# Designing a minibinder for phosphohistidine phosphatase

The target is phosphohistidine phosphatase from Saccharopolyspora.

Target sequence: MTGKNRTLIVCRHAKADRPDGGSDFERPLAARGRKDAPVAGKWMRNNAPGVELVVCSPALRAKQTWELLGAELASAPTVRYEQDVYDATTGDLLAVVNGLPEIVRTVLLVGHNPGFEGLVSLLTRRTHEMRTAAVAVLSGPGDWSEITPGWAELVGSTVPRG

Starting binder: MKLTERQKEIVAFGLYLIEEALRKGYESEIEAIARFFDFAKSLGEIKFAKRANRILSRLYKELEKRRRR

Backbone model:
């Protein structure tokens, strides 16, 4: 159990629709989002380490983003839907990261702004915009429980468009 | 719960930073979290800061919801 680098892949959900009368939680992806999410998955297959665990907001738009993105990956990771990722502040997300199981080395988070953009900015100490479907690949040393602001280098990113 | 003097200082600073972040808006939250952990690190209390962050983040979220128009 040597303390090697961890990879945190951060994905903001793809473009969502705004249907009349529906709850925010149940907003589905828009057509553009359904085209973009597979492109994010194809990019990740070619440009990021293999994902072992997905921690995804239970909101419909995040679930749909994960499902479309995940269909393009080379292998099927374990998926956990985590309420604490929905409507999360940046501080909430840091706490989620600190609680990740130490046995996994590569984790994908799927969720929402402004918290997700804030998390990437906090962990790299650089302002990073996270547009819908954007993927940021963060790498840093040590255990998940030891991650603090400034932990990561941004080693890859994309704003996929299909 | 018994807190050391250093831990009390960290909590007090965290509460101050929450007030500042609520007043200044979303971008100041990122800076507030970074400053909170930098302060805790300078006191050798990163482990406590991670535990405190769980509570302070819930408080911030609750207060932010109440300030929305």
């Amino acid at each position: 159990m040597t303390g090697k680098n961890r990879t945190l892949i951060v994905c903001r959900h793809a473009k969502a629709d705004r249907p009349d009368g529906g709850s925010d939680f149940e907003r589905p992806l828009a057509a553009r989002g359904r085209k973009d999410a597979p492109v994010a998955g194809k990019w990740m297959r070619n440009n990021a380490p293999g994902v072992e665990l997905v921690v995804c907001s239970p909101a419909l738009r995040a679930k749909q983003t994960w499902e479309l993105l995940g269909a393009e990956l080379a292998s099927a990771p374990t998926v956990r839907y985590e309420q604490d990722v929905y409507d999360a502040t940046t501080g909430d997300l840091l706490a989620v990261v600190n609680g990740l199981p130490e046995i996994v080395r590569t984790v994908l988070l799927v969720g929402h702004n402004p918290g997700f953009e804030g998390l990437v900015s906090l962990l790299t100490r650089r302002t990073h915009e996270m547009r819908t479907a954007a993927v940021a690949v963060l790498s840093g040393p040590g255990d998940w429980s030891e991650i603090t602001p400034g932990w990561a280098e941004l080693v890859g990113s994309t704003v996929p468009r299909g | 719960m018994k807190l050391t003097e250093r831990q009390k200082e960290i909590v007090a600073f965290g509460l101050y930073l929450i007030e500042e972040a609520l007043r200044k808006g979303y971008e100041s939250e990122i800076e507030a979290i970074a400053r909170f952990f930098d302060f805790a690190k300078s006191l050798g209390e990163i482990k406590f800061a991670k535990r405190a962050n769980r509570i302070l983040s819930r408080l911030y979220k609750e207060l932010e919801k109440r300030r929305r128009r």

All structures and binding outcomes here are computed predictions, so experiments might tell a different story.

## Binder helices 2 and 3

What happens with S57A, given that S57 on binder helix 3 rests against the target's G91 and D92?

Result: The predicted effect is neutral, so the starting design remains the reference, the best design so far, on which each mutant is built. Alanine touches both target residues too, suggesting that the serine hydroxyl adds little.

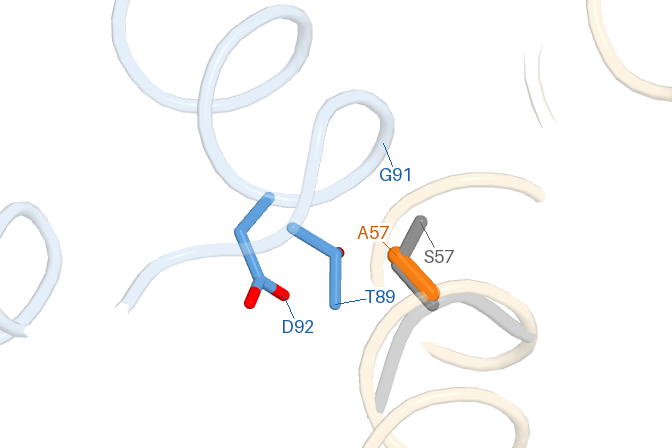
S57A beside target T89, G91 and D92, with the old side chain gray, the new one orange and target residues blue. Throughout, dashed lines are the polar contacts of just the one model drawn; the discussion ignores those that don't recur across predictions.

How does E29T/D38P fare? On binder helix 2, E29 hydrogen-bonds to the backbone of target T90 and G91, while D38 forms a salt bridge with target R125.

Result: This mutant greatly underperforms the reference in silico and is dropped. The model cannot place it reliably on the target. Threonine may be too short to replace glutamate, and proline may disrupt the helix.

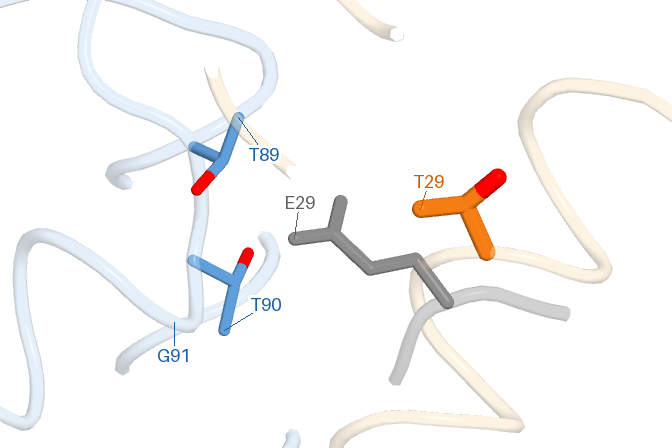
E29T laid onto the earlier design's pose, near target T89, T90 and G91.

What about I30V, which trims a helix 2 side chain lying against the target's G118 and L122?

Result: By the model, the mutant is more likely to bind, and it becomes the reference. Valine keeps both contacts and adds target S121, although binder K50 stops packing against target S145 and binder K65 loses its salt bridge to target D87. The smaller branched side chain may fit this target helix more snugly.

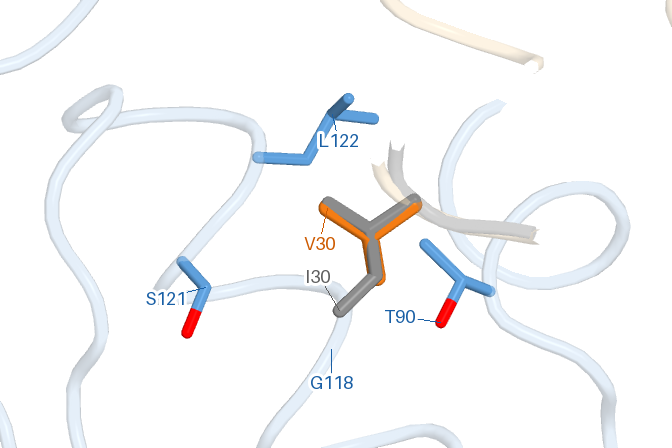
I30V with target T90, G118, S121 and L122.

What follows from D38T/S57D, when binder D38 pairs with target R125 and binder S57 touches target G91?

Result: The predicted effect is strongly negative, and the reference stands. No dependable binding arrangement emerges. Threonine removes the charge facing R125, and aspartate puts a negative charge near the target's acidic D92, so either could be responsible.

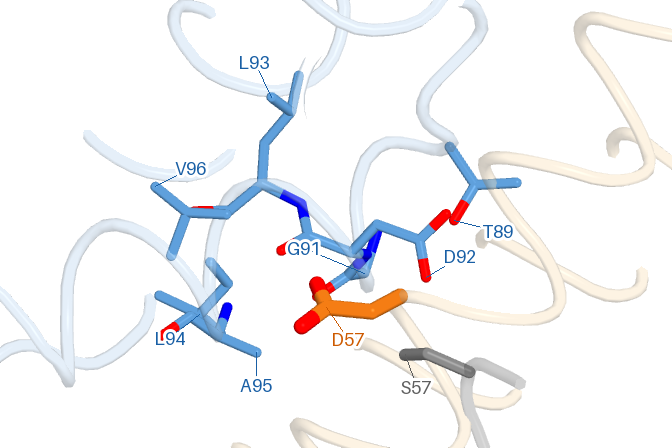
S57D overlaid on the earlier design's pose, with target residues including G91, D92 and A95.

Does I33T change anything? The isoleucine, on binder helix 2, sits against the target's T90 and L122.

Result: The mutant is about level by the score and is not kept. Threonine retains only the L122 contact, and binder Y26 loses its backbone hydrogen bonds to target P114 and G118. Binder E29 and V30 form new interactions with target T90, which may compensate.

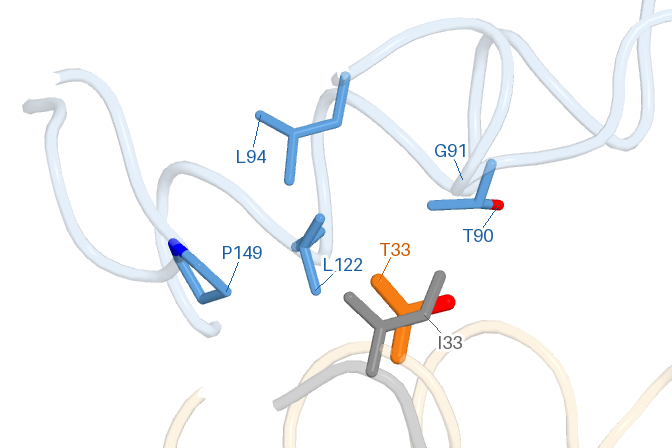
I33T among target T90, G91, L94, L122 and P149.

## Around the target's T148 and P149

How does K50I/L56F compare? On binder helix 3, K50 hydrogen-bonds to the backbone of target S145, while L56 has no lasting target contact.

Result: It outperforms the reference in silico, and both replacements carry forward. I50 nestles against target N98, E146 and T148, whereas F56 does not engage the target. Binder S57 gains a backbone hydrogen bond to target G91, and binder Y26 loses those to target P114 and G118. Isoleucine's packing is a plausible cause, but a contribution from F56 cannot be excluded.

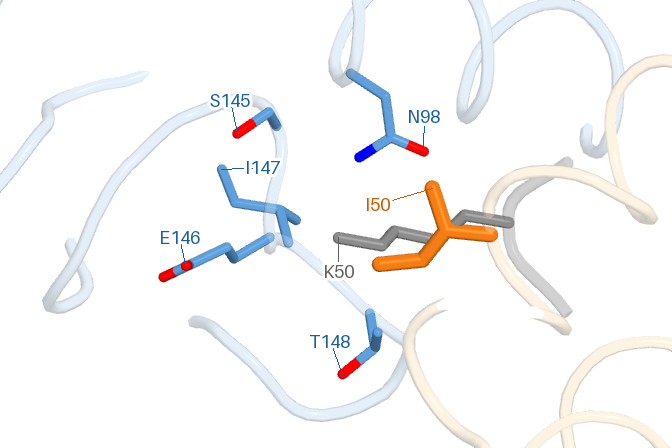
K50I with target N98, S145, E146, I147 and T148.

What does F37S do to the design, where F37 on binder helix 2 covers target L94, T148 and P149?

Result: The mutant is far inferior by the score and is discarded. Serine reaches only P149, and binder Y26, N53 and Y60 lose contacts. New salt bridges from binder R54 to target D84 and D92 apparently cannot make up for a ring buried against this largely nonpolar patch.

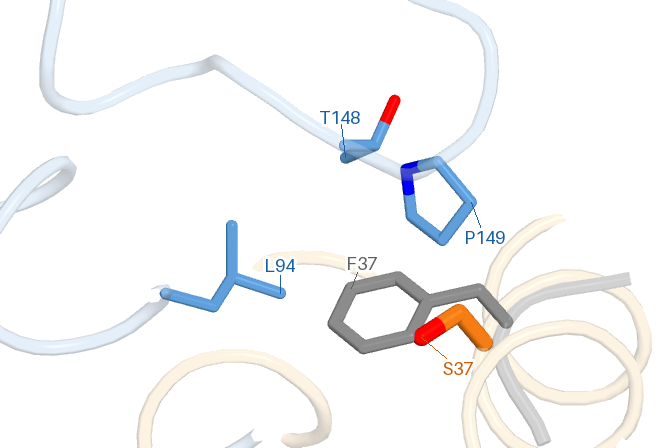
F37S facing target L94, T148 and P149.

And A34Q, at a helix 2 position that only grazes the target's L122, R125 and P149?

Result: Predicted binding is essentially unchanged, so the reference stays. Glutamine settles against L122, and binder Y26 picks up contacts with target T89 and T90. There seems to be room for a longer side chain, but little reward for it.

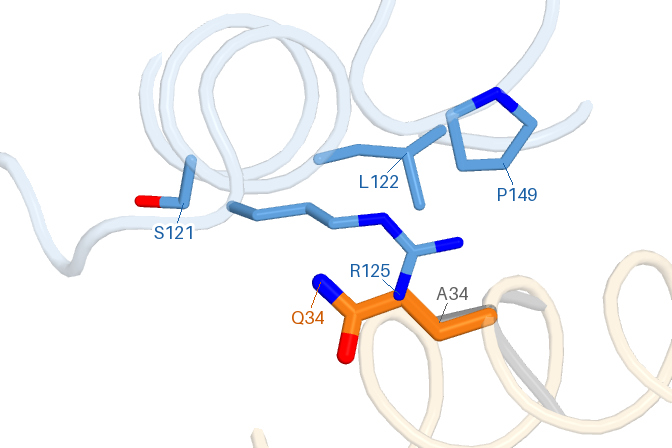
A34Q near target S121, L122, R125 and P149.

What comes of E29L/I50P/R58H/R68Q? Binder E29 hydrogen-bonds to target T89 and the backbone of T90 and G91, and binder I50 meets target N98, E146 and T148. Further along helix 3, R58 brushes target D92 and R68 has no regular partner on the target.

Result: The model finds this mutant much less likely to bind, and it is set aside. Its position on the target is uncertain. Leucine cannot make glutamate's hydrogen bonds and proline may distort helix 3, though the individual effects are inseparable.

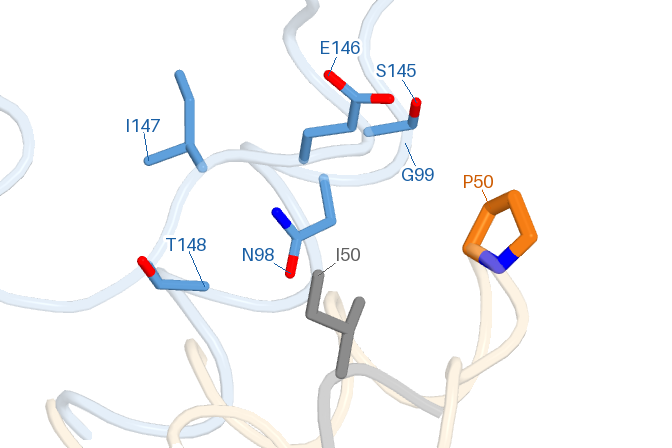
I50P laid onto the earlier design's pose, with target residues including N98, E146 and T148.

## The target's D87–D92 stretch and nearby surfaces

How does E29R/F37Y/Y60R/K61Q perform? Binder E29 bonds to target T89–G91, and binder F37 covers target L94, T148 and P149. On binder helix 3, Y60 and K61 lean on target T89, with K61 also bonding to the backbone of target D87 and pairing with target D92.

Result: It underperforms in silico and is not adopted. R29 loses hold of the target, R60 barely reaches it, and Q61 touches D92 without a salt bridge. Y37 preserves the ring's contacts, so the losses at the other positions are the likelier explanation.

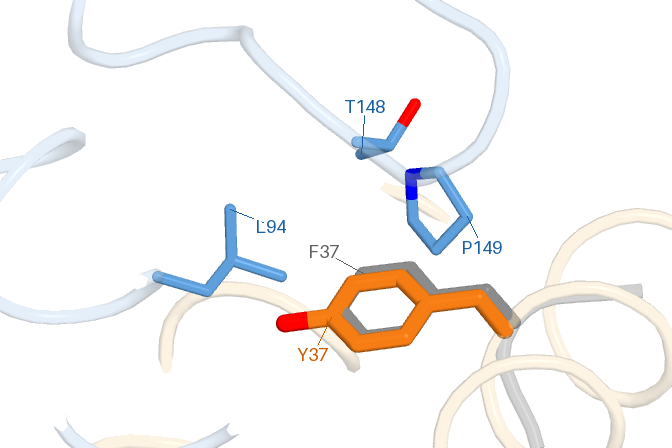
F37Y against target L94, T148 and P149.

What is the effect of D38E/R54E/Y60T/K61Y? Binder D38 pairs with target R125, binder R54 touches target A95, and binder Y60 and K61 between them engage target D87, T89 and D92.

Result: The predicted effect is sharply negative, leaving the reference in place. E54 still touches A95, but E38, T60 and Y61 all lack stable target contacts. Losing both salt bridges probably contributes, and in this mutant keeping the charge at position 38 does not keep the pairing.

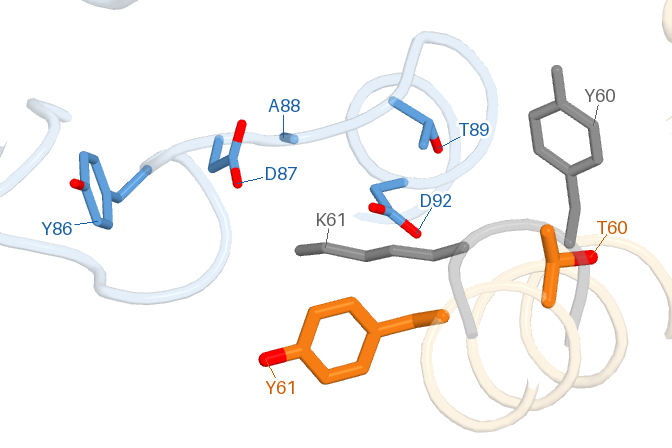
K61Y and Y60T with target Y86, D87, A88, T89 and D92.

Where does V30T/A34R/F37K/R68E land? Binder V30 contacts target T90, G118 and L122, and binder F37 contacts target L94, T148 and P149. Binder A34 skims the target, while R68 makes no sustained contact.

Result: Far inferior by the score, this mutant is rejected. The model finds no convincing placement for it. Polar and charged groups probably suit these nonpolar surfaces poorly, and the new R34 may repel target R125.

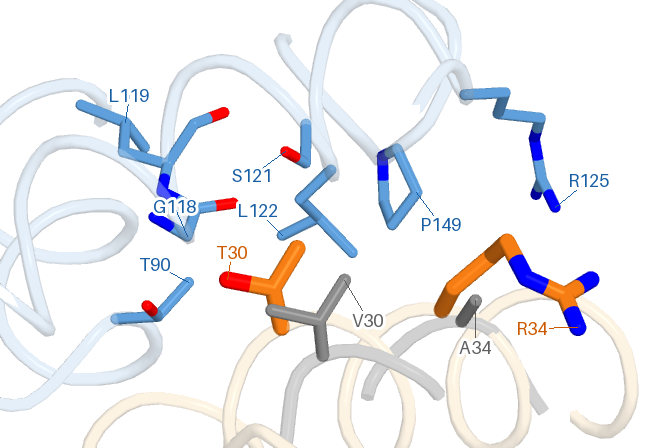
V30T and A34R overlaid on the earlier design's pose, with target residues including T90, G118, L122 and R125.

What happens with K8R/S28A/S57A/E64R? Binder K8 on helix 1 and S28 on helix 2 have no persistent target contacts. Binder S57 touches target G91 and D92 and bonds to the G91 backbone, while binder E64 just reaches target T89.

Result: The mutant is superior by the score and becomes the reference. A57 keeps the packing without the hydrogen bond, and R8, A28 and R64 do not engage the target. The contacts do not explain the gain, and S57A alone is neutral in the starting design. Alanine's preference for helices or the more positive overall charge might contribute.

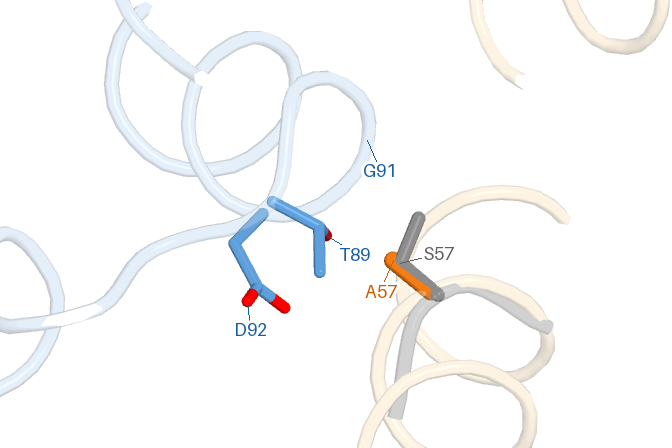
S57A with target T89, G91 and D92.

How about E29F/D38N/K47Q/R54M? Binder E29 hydrogen-bonds to target T89–G91 and binder D38 pairs with target R125. On helix 3, K47 and R54 lightly touch target E146 and A95, respectively.

Result: Binding is much less likely, by the model, and the reference holds. F29 merely rests on T89, N38 hardly reaches R125, and Q47 and M54 remain marginal. The missing hydrogen bonds and salt bridge are the probable cost.

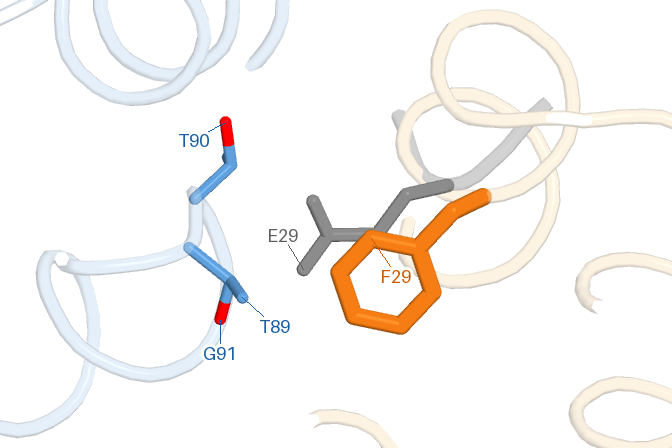
E29F beside target T89, T90 and G91.

## The target's helices and bordering loops

What does V30L/N53G bring? Binder V30 fits against target T90, G118 and L122, and N53 on binder helix 3 hydrogen-bonds to the backbone of target G91.

Result: The mutant underperforms by a wide margin in silico and is dropped. Leucine loses the L122 contact, and glycine loses the hydrogen bond. A poorer fit at position 30, the missing bond or a more flexible helix could each matter.

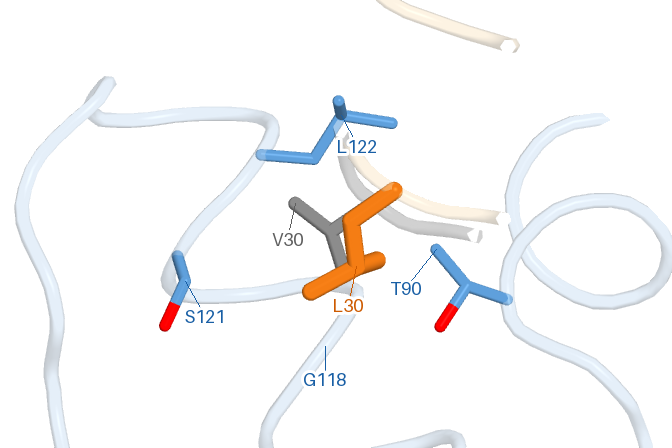
V30L with target T90, G118, S121 and L122.

How does the design respond to E29D/F37N? Binder E29 bonds to target T89–G91, while binder F37 lies over target L94, T148 and P149.

Result: The predicted effect is large and negative, so neither replacement is kept. D29 makes no stable contact, N37 touches only P149, and binder N53 loses its bond to target G91. Aspartate may be too short, although F37S suggests that losing the ring could alone account for the drop.

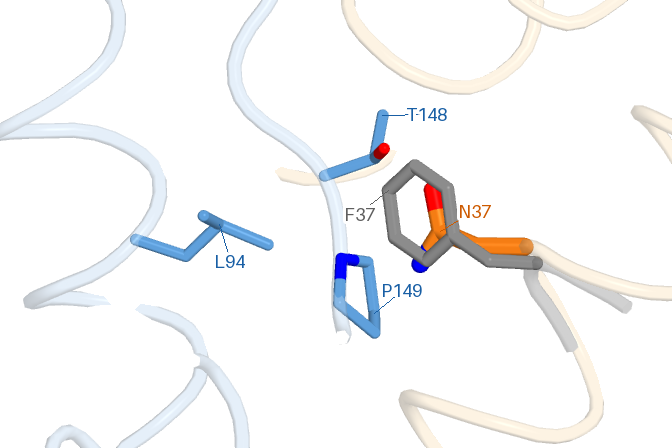
F37N facing target L94, T148 and P149.

What results from K24S/Y26E/N53F/A57S? Binder K24 on helix 1 has no consistent target contact, and Y26 on helix 2 rests on target P114. Binder N53 bonds to target G91, and binder A57 touches target G91 and D92.

Result: By the score it is greatly inferior, and the reference is retained. S24 makes no lasting contact, E26 and S57 only graze the target, and F53 trades the hydrogen bond for packing against target G91 and L94. Binder K61 also loses target D87 and T89. The bulky F53 may push helix 3 out of place, though losing the Y26 ring could matter too.

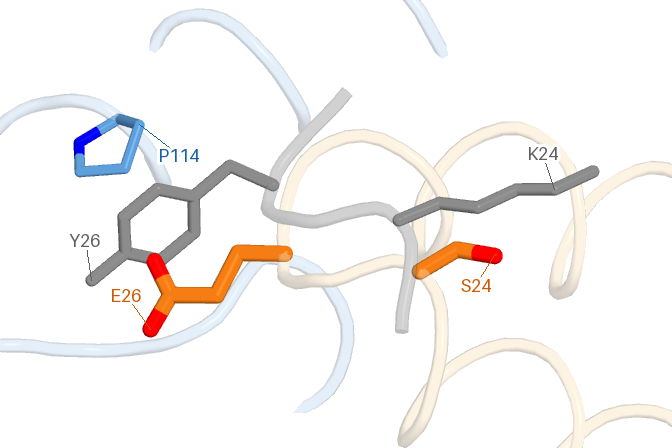
Y26E and K24S with target P114.

Does I46V make a difference, when I46 on binder helix 3 only brushes target T148?

Result: The mutant is about as likely to bind, by the model, and the reference is unchanged. Valine makes the same glancing contact, suggesting that this position is peripheral.

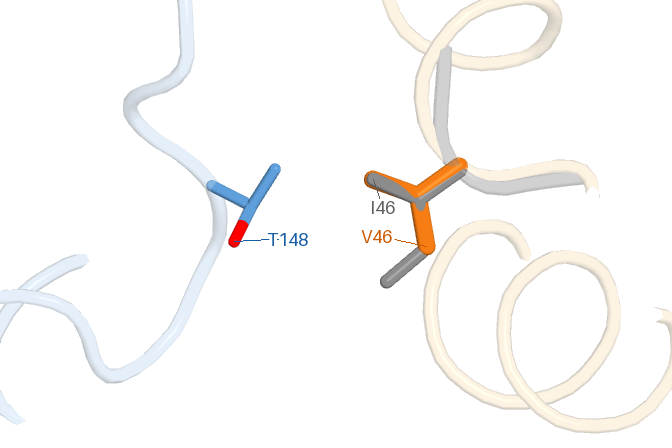
I46V next to target T148.

## The whole interface

The best design carries K8R/S28A/I30V/K50I/L56F/S57A/E64R. It far outperforms the starting design in silico, and its interface is predicted with confidence.

Final binder: MKLTERQREIVAFGLYLIEEALRKGYEAEVEAIARFFDFAKSLGEIKFAIRANRIFARLYKELRKRRRR

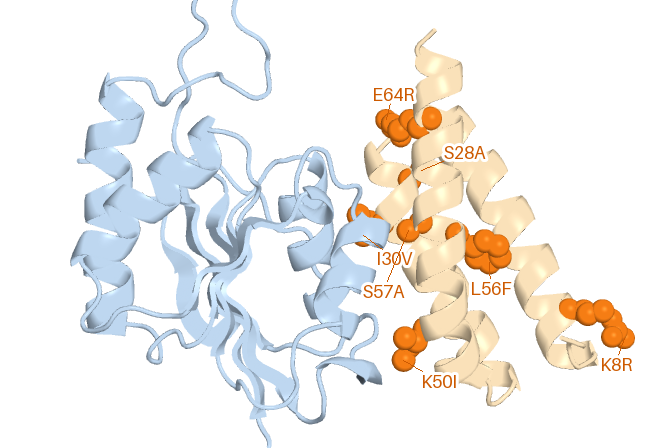
The final complex, with the target pale blue, the binder pale orange and side chains that differ from the start as orange spheres.

The predictions favor nonpolar side chains on binder helices 2 and 3. An aromatic ring at position 37, over target L94, T148 and P149, has the clearest support. Valine is preferred to isoleucine at position 30, beside target G118 and L122. Isoleucine at 50 appears to suit target N98, E146 and T148, though it is tested only alongside L56F. Binder Y26, I33 and Y60 add packing, with threonine tolerated at 33, and a small alanine or serine fits position 57.

The favored polar contacts run from binder E29 to target T89–G91, binder N53 to target G91, binder D38 to target R125, and binder K61 to target D87 and D92. Their individual importance is less certain, because these residues change only in combinations. The predictions argue against giving up those bonds, putting a small or charged residue at position 37, placing an acid at 57 beside target D92, or introducing proline into either binding helix.